# Fitting a minibinder to a putative quinol monooxygenase

The surface our binder covers has two parts: the exposed edge of a β-strand, and a neighbouring helical patch that mixes nonpolar and charged side chains. It belongs to a putative quinol monooxygenase from Rhodobacterales. The 77-residue minibinder meets it with its second strand and first helix.

Target sequence: MTEFCISAGIEATGVLPLAETEALLAGLVRATATEPGCIAFEIRQSLEDPRKFTLWERWTSEAALKAHYDYPHTRHVLETGATRVVYIEKLGAIGQAVPAPAQE

Starting binder: GEERERLVRFPVRATFRVEGDRVYFEYEAYVPEPYYYKVQRAFMEALLSALDGESPEEAEEKVREVVREVVEEYERQ

Folding the sequences together gives this model.
């Protein structure tokens, strides 16, 4: 089974004050961590331009990422229009971790 | 109001630009609030299709179909 890994760049749109956008994204990180298909979901804010954010995401499968967009916490953020995607890049692992062997 | 309606543009323009292993979105249109989620989800699905090797033309057609649906729904109101 191969992980589905991406990086993405997003920007605050200005529809909400930046502090409110930051709070929405912080809540998204906390809620996304509870999804069964989420291995890692991190958001970092640019030090040079605080409206820019970089996401690092690891999912158990591409289907898990698609399911992420159906969760209420994700829908909530997207419904505000507070952010827009600037880029996304699919990533391959270098030395990807081997899944633990099945156990009885 | 009337000024907000003049700023809404349909169809929504979304242009895929590929640079090596990275796909960029270029937004230009304001989409009315009820449709933010639907449009952004469609863009994500089209992007994933392109990353899986679907042609850019096919990925863009998926976006166009969703935009068409949004326009039809908006105009029925």
């Amino acid at each position: 089974m191969t992980e589905f890994c991406i990086s993405a760049g997003i920007e605050a749109t200005g529809v909400l004050p930046l502090a409110e956008t930051e709070a929405l994204l912080a809540g998204l990180v906390r809620a996304t961590a509870t999804e069964p298909g989420c291995i890692a979901f991190e958001i970092r804010q640019s030090l040079e331009d605080p409206r820019k954010f970089t996401l690092w995401e690891r999912w158990t499968s591409e289907a898990a990422l698609k399911a992420h967009y159906d969760y209420p916490h994700t829908r909530h953020v997207l419904e505000t229009g507070a952010t827009r995607v600037v880029y996304i890049e699919k990533l391959g692992a270098i030395g990807q971790a081997v899944p633990a062997p099945a156990q009885e | 109001g009337e000024e907000r309606e003049r700023l809404v543009r349909f169809p929504v323009r979304a242009t895929f630009r590929v640079e090596g292993d990275r796909v960029y979105f270029e937004y230009e249109a304001y989409v009315p609030e009820p449709y933010y989620y639907k449009v952004q989800r469609a863009f994500m699905e089209a992007l994933l299709s392109a990353l899986d090797g679907e042609s850019p033309e096919e990925a863009e057609e998926k976006v166009r179909e969703v935009v068409r649906e949004v326009v039809e729904e908006y105009e029925r109101q």

Every structure and binding outcome here comes from a structure prediction model, not from measurement. Each trial mutates the incumbent, the best binder so far, and is judged against it. Mutations carry forward only when the variant ranks higher.

## Trial 1: p.Leu48Ser

What happens when Leu48, in the binder's first helix, becomes serine?

Prediction: The variant ranks worse. Leucine rests against the target's Phe4, Glu62, Leu65 and Lys66, whereas the serine variant cannot be placed reliably. A small polar group probably leaves this largely nonpolar patch uncovered.

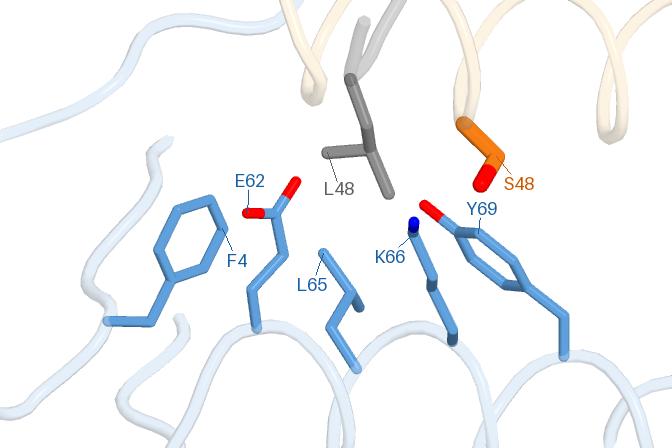
Binder mutation p.Leu48Ser, with the old side chain gray, the new one orange, and target Phe4, Glu62, Leu65, Lys66 and Tyr69 blue. Here and below, any dashes link polar atoms that lie close in one sampled model; the text counts only contacts that most of the models share.

## Trial 2: p.Gln40Ser and p.Leu48Ala

Suppose Leu48 becomes alanine, while Gln40 in the same helix becomes serine?

Prediction: This is a poorer predicted binder. Its docking is uncertain, so new contacts cannot be read. The incumbent's Gln40 touches target Leu78 and hydrogen-bonds to its backbone. Lost bulk at position 48 would fit trial 1, but either mutation could be responsible.

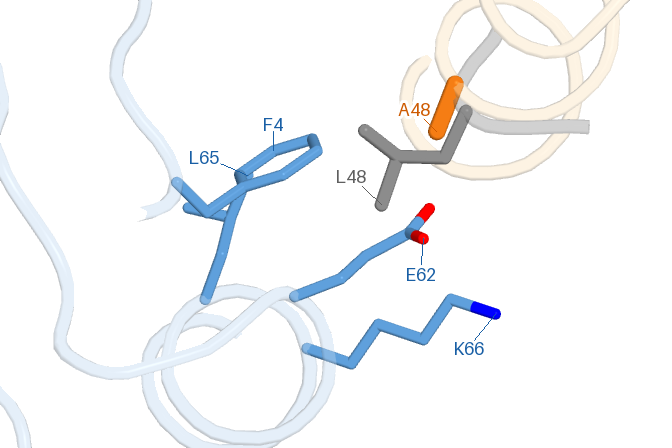
Binder p.Leu48Ala beside target Phe4, Glu62, Leu65 and Lys66.

## Trial 3: p.Tyr37His and p.Leu51Gln

How does the helix take histidine at 37 and glutamine at 51?

Prediction: The pair is computed to be unfavorable. Binder Tyr37 lies against target Tyr69, Arg75 and Leu78, hydrogen-bonding to Asp70 and the Tyr69 backbone. Binder Leu51 covers target Ile88 and Lys90. Both replacements offer less nonpolar surface, which may explain why no dependable binding arrangement emerges.

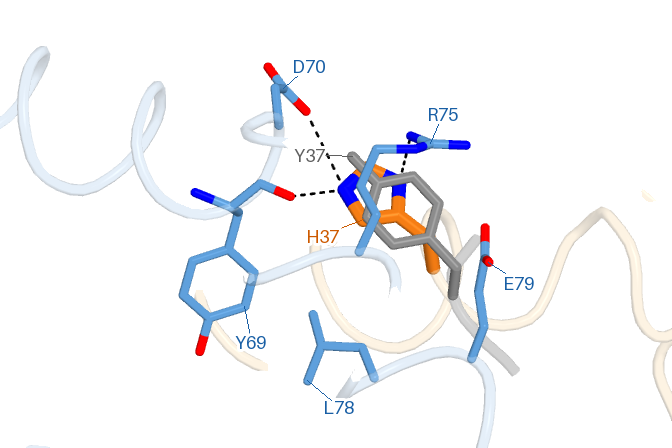
Binder p.Tyr37His among target Tyr69, Asp70, Arg75, Leu78 and Glu79.

## Trial 4: p.Tyr36Phe

What follows from removing the hydroxyl of helix residue Tyr36?

Prediction: The rank is essentially unchanged. Either ring lies against the target's Glu79, Thr80 and Gly81, so the hydroxyl appears dispensable. Elsewhere, binder Val8 reaches target Val15, and binder Asp52 loses its salt bridge to target Lys90.

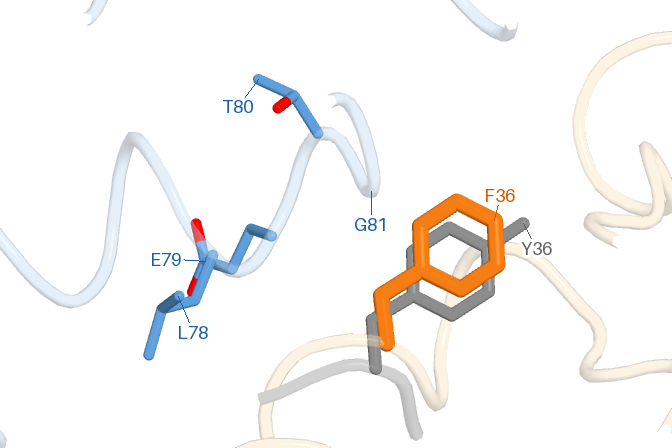
Binder p.Tyr36Phe with target Leu78, Glu79, Thr80 and Gly81.

## Trial 5: p.Tyr24Met

On the second strand, how does methionine compare with Tyr24?

Prediction: The two rank about level. Both contact target Tyr87, suggesting that a flexible nonpolar chain can stand in for the ring. Binder Phe25 loses its backbone hydrogen bond to target Val86, and binder Asp52 its salt bridge, without evident net cost.

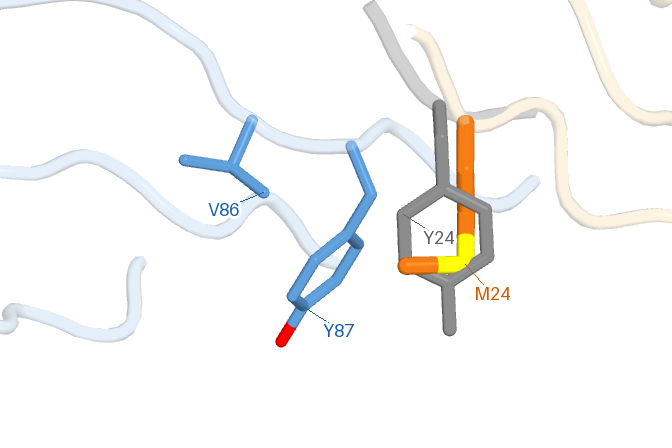
Binder p.Tyr24Met next to target Val86 and Tyr87.

## Trial 6: p.Asp21Gly and p.Phe25Leu

What if loop residue Asp21 becomes glycine and strand residue Phe25 becomes leucine?

Prediction: The variant ranks better and becomes the incumbent. Position 21 only grazes target Ile88, Glu89 and Lys90, before and after. Leu25 keeps the backbone bond to target Val86 but gives up the ring's contact with Val85, and binder Gln40 loses its hydrogen bond to target Leu78. These contacts do not explain the gain, and neither mutation can claim it alone.

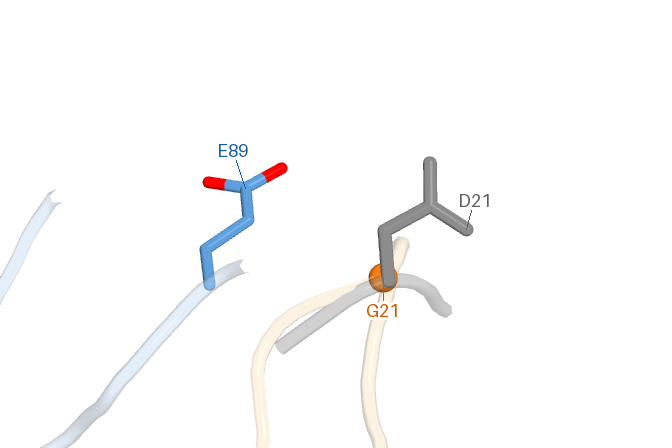
Binder p.Asp21Gly near target Glu89.

## Trial 7: p.Glu33Arg and p.Tyr36Arg

What do two arginines near the start of the first helix do?

Prediction: They bring a predicted gain, and both carry forward. The incumbent's Tyr36 leans on target Gly81, whereas Arg36 lies along target Glu79 and hydrogen-bonds to the backbone of Glu79 and Thr80. Position 33 makes only glancing contact in either form. The new bonds may help, as may added positive charge near an acidic residue.

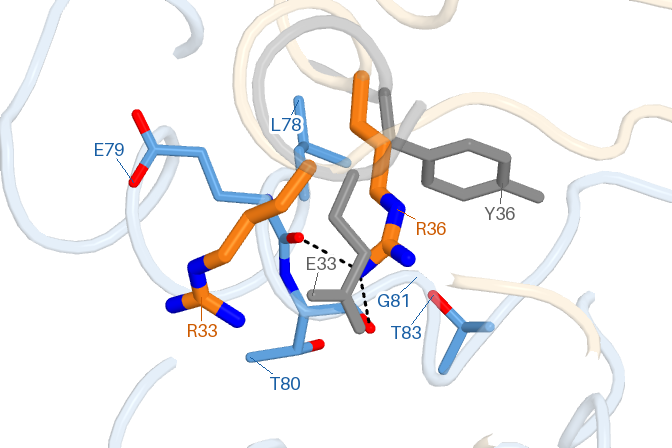
Binder p.Glu33Arg and p.Tyr36Arg with target Leu78, Glu79, Thr80, Gly81 and Thr83.

## Trial 8: p.Leu25Trp

Back on the strand, how does tryptophan fare at position 25?

Prediction: It ranks far lower. The backbone bond to target Val86 persists, so the contacts offer no explanation. Perhaps the bulky indole is hard to accommodate where the two strands meet.

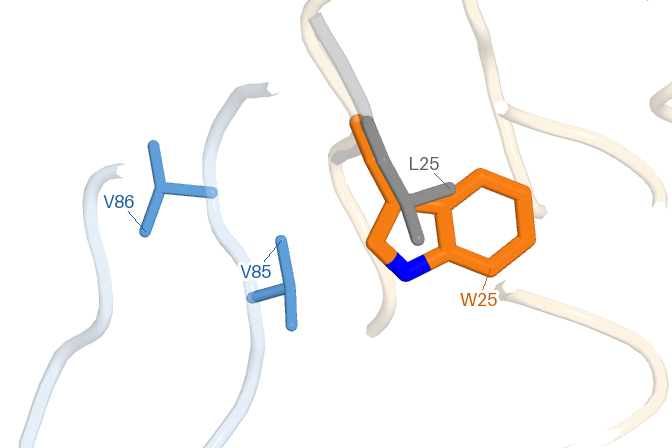
Binder p.Leu25Trp beside target Val85 and Val86.

## Trial 9: p.Tyr27Asn

And if Tyr27, further along that strand, becomes asparagine?

Prediction: This is a better predicted binder, and the new incumbent. Asn27 preserves tyrosine's contact with target Arg84 and adds a hydrogen bond to the backbone of target Val85. A strand edge exposes backbone polar groups, and the short amide seems well placed to satisfy one.

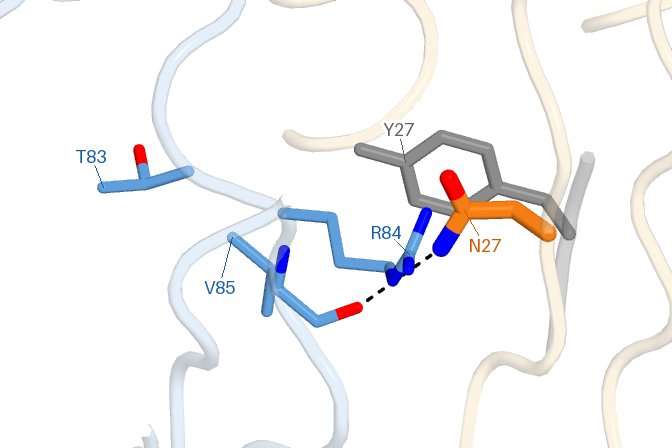
Binder p.Tyr27Asn alongside target Thr83, Arg84 and Val85.

## Trial 10: p.Leu25Val and p.Met44Ile

What comes of two β-branched residues, valine in the strand and isoleucine in the helix?

Prediction: A large predicted loss follows. Val25 keeps its backbone bond and adds contact with target Val85 and Val86. Ile44 retains target Tyr69 but trades Lys66 for Leu78. Meanwhile, binder Tyr37 stops packing against target Tyr69, and binder Arg33 and Arg36 each lose an interaction with target Glu79. The helix may sit differently, through either mutation.

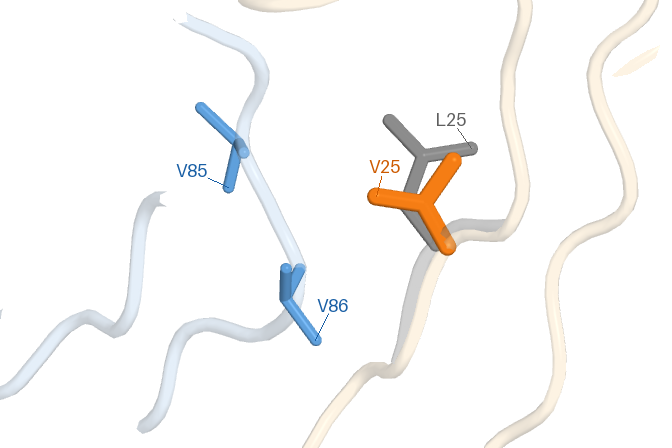
Binder p.Leu25Val with target Val85 and Val86.

## Trial 11: p.Thr15Ser and p.Val66Lys

How about serine in the binder's first strand and lysine in its second helix?

Prediction: The pair is computed to be neutral, and the incumbent stays. Neither position holds a lasting contact with the target, before or after, which probably explains the tolerance. Binder Arg33 picks up a hydrogen bond to the backbone of target Glu79.

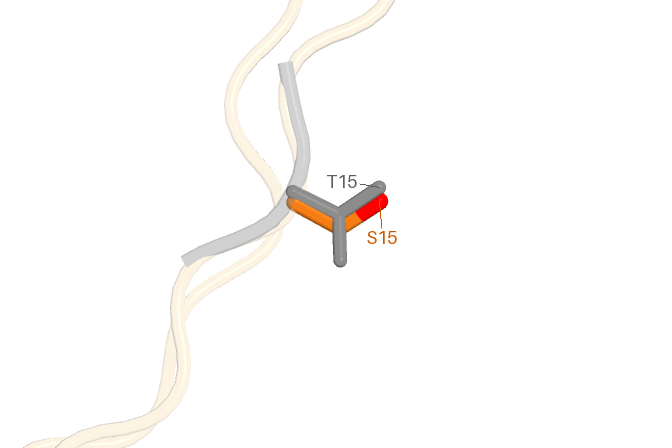
Binder p.Thr15Ser, with no target residue near enough to draw.

## Trial 12: p.Val23Ala and p.Leu47Met

Suppose strand residue Val23 becomes alanine and helix residue Leu47 becomes methionine?

Prediction: The design ranks lower. Ala23 keeps the backbone bond to target Ile88, and Met47 adds target Tyr87 to leucine's partners, Val85 and Ile88. However, binder Asn27, Met44 and Leu48 lose contact with target Arg84, Lys66 and Phe4, respectively. The interface may have loosened beyond the mutated sites.

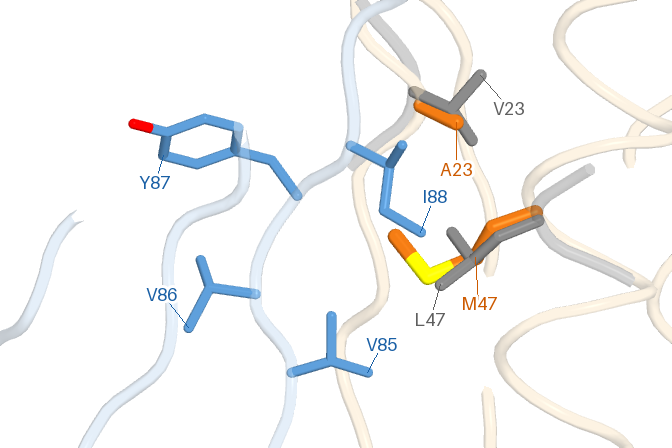
Binder p.Val23Ala and p.Leu47Met along target Val85, Val86, Tyr87 and Ile88.

## Trial 13: p.Arg22Glu and p.Leu47Asn

What happens with glutamate at strand position 22 and asparagine at 47?

Prediction: The result is a far poorer predicted binder. The incumbent's Arg22 lies against target Tyr87 and forms a salt bridge with Glu89, while its Leu47 covers target Val85 and Ile88. The variant finds no convincing placement. Repulsion from Glu89 and an amide facing nonpolar side chains are both plausible causes.

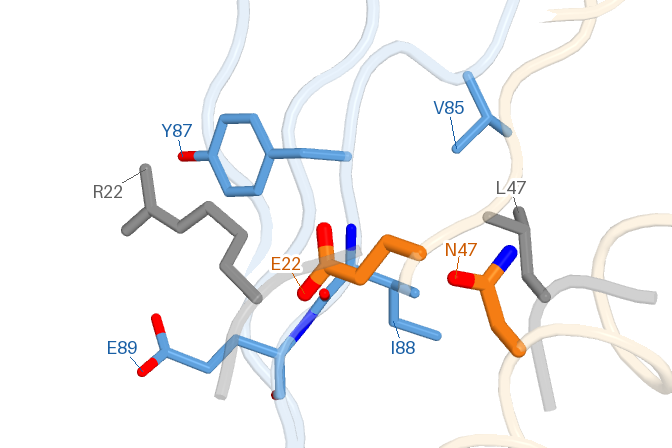
Binder p.Arg22Glu and p.Leu47Asn, overlaid on the incumbent's pose, with target Val85, Tyr87, Ile88 and Glu89.

## Trial 14: p.Leu47Met

What does methionine at 47 do by itself?

Prediction: The rank hardly moves, so leucine stays. Methionine again covers target Val85, Tyr87 and Ile88, and binder Arg33 gains a hydrogen bond to the target's Glu79 backbone. This points to p.Val23Ala, alone or in combination, as the liability in trial 12. Valine's bulk or strand preference may matter.

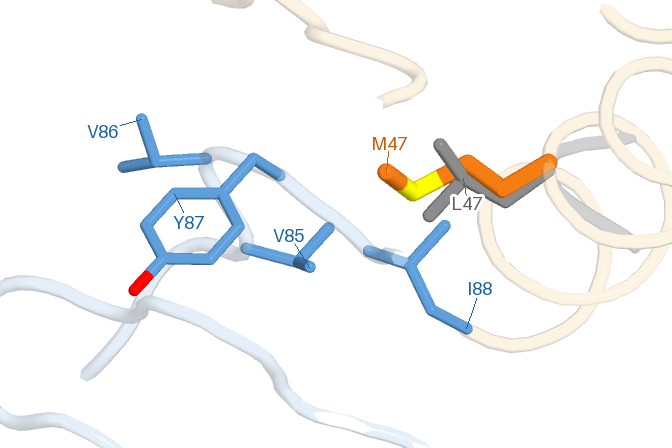
Binder p.Leu47Met beside target Val85, Val86, Tyr87 and Ile88.

## Trial 15: p.Arg36Glu and p.Tyr37Met

How do glutamate and methionine serve at these neighbouring helix positions?

Prediction: They are computed to be strongly unfavorable. Glu36 merely brushes target Glu79, without arginine's hydrogen bonds. Met37 touches target Arg75, Leu78 and Glu79 but lacks tyrosine's bonds to Tyr69 and Asp70. Binder Glu45 also loses its salt bridge to target Lys66. Missing hydrogen-bond donors and acid facing acid could both contribute.

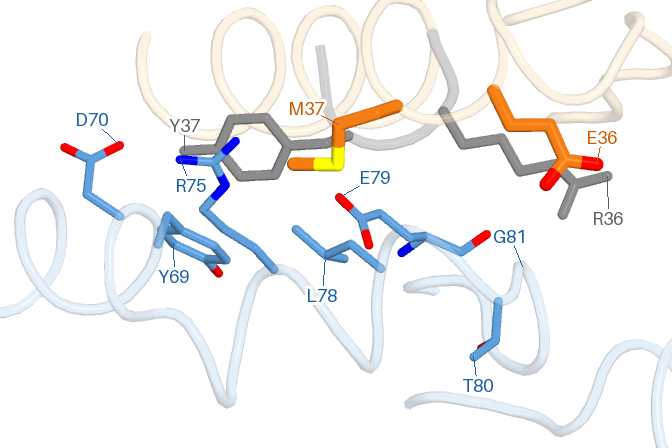
Binder p.Arg36Glu and p.Tyr37Met among target residues including Tyr69, Asp70, Arg75 and Glu79.

## Trial 16: p.Arg41Ile and p.Leu48Ile

What if helix residues Arg41 and Leu48 both become isoleucine?

Prediction: The variant ranks worse. Ile41 still touches target Tyr69 but cannot form arginine's salt bridge with Asp70. Ile48 only skims target Glu62 and Leu65, where leucine nestles against Phe4, Leu65 and Lys66. Binder Glu45 loses its salt bridge too. Lost charge pairing, altered shape or both may be responsible.

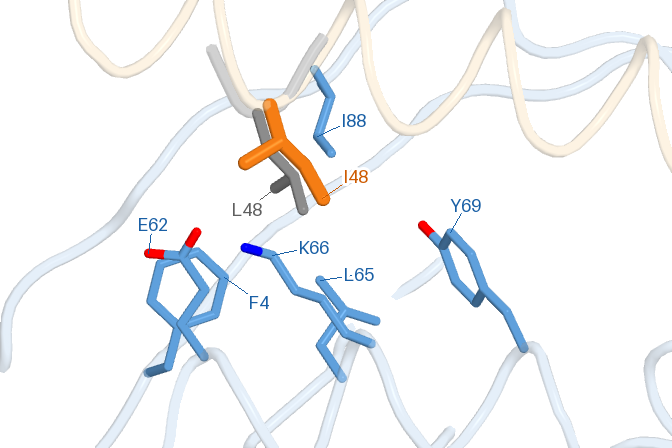
Binder p.Leu48Ile with target Phe4, Glu62, Leu65, Lys66, Tyr69 and Ile88.

## Trial 17: p.Arg36Trp

How does tryptophan compare with arginine at helix position 36?

Prediction: It gives a predicted loss. The indole spreads over target Glu79, Thr80 and Gly81 without arginine's bonds to the backbone, and binder Asn27, Arg33 and Glu45 each lose a contact. This single mutation suggests that arginine itself contributes, through hydrogen bonding, charge or both.

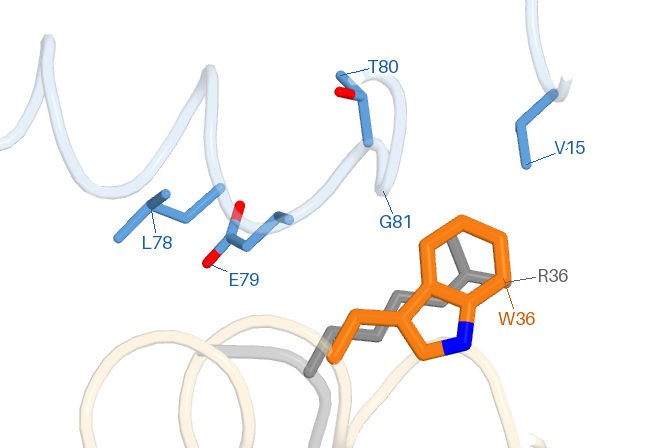
Binder p.Arg36Trp near target Val15, Leu78, Glu79, Thr80 and Gly81.

## The resulting design

The overall best is the incumbent from trial 9, carrying p.Asp21Gly, p.Phe25Leu, p.Tyr27Asn, p.Glu33Arg and p.Tyr36Arg. It ranks far higher than the starting binder, and its interface is predicted with confidence.

Final binder: GEERERLVRFPVRATFRVEGGRVYLENEAYVPRPYRYKVQRAFMEALLSALDGESPEEAEEKVREVVREVVEEYERQ

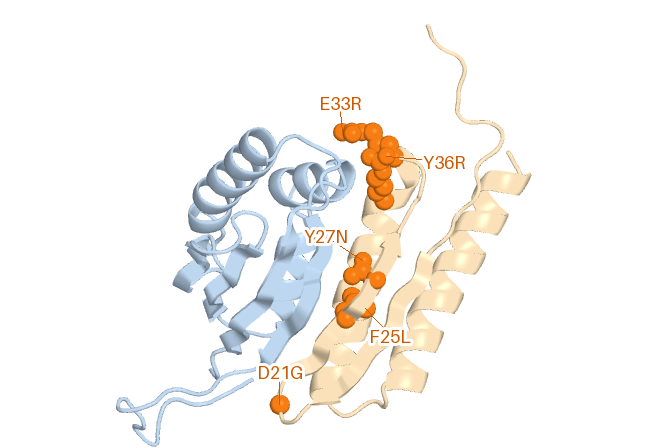
The whole final complex, with the target pale blue, the binder pale orange, and side chains that differ from the start as orange spheres.

## What does this target want from a binder?

Along the strand edge, the predictions favor backbone pairing of binder positions 23 and 25 with target Ile88 and Val86. Side chains seem to matter even when that pairing survives: valine is preferred at 23 and leucine at 25. Asparagine at 27 adds a bond to the target's backbone. Binder Arg22 complements target Glu89, while position 24 accepts tyrosine or methionine.

Along the binder's helix, they favor hydrogen-bond donors at one end: Arg36 for the backbone of target Glu79 and Thr80, and Tyr37 and Arg41 for target Asp70. Nonpolar side chains follow, with Met44 against target Tyr69, leucine or methionine at 47 over target Val85 and Ile88, Leu48 against target Phe4 and Leu65, and Leu51 on target Ile88.

The clearest things to avoid are tryptophan at binder position 25 or 36 and serine at 48, each tested alone. Paired mutations also argue, less decisively, against acids at 22 or 36, polar amides at 47 or 51, shrinking Val23, and replacing Tyr37, Arg41 or Met44. Extra contacts at a mutated site do not guarantee a predicted gain, so always check what happens across the rest of the interface.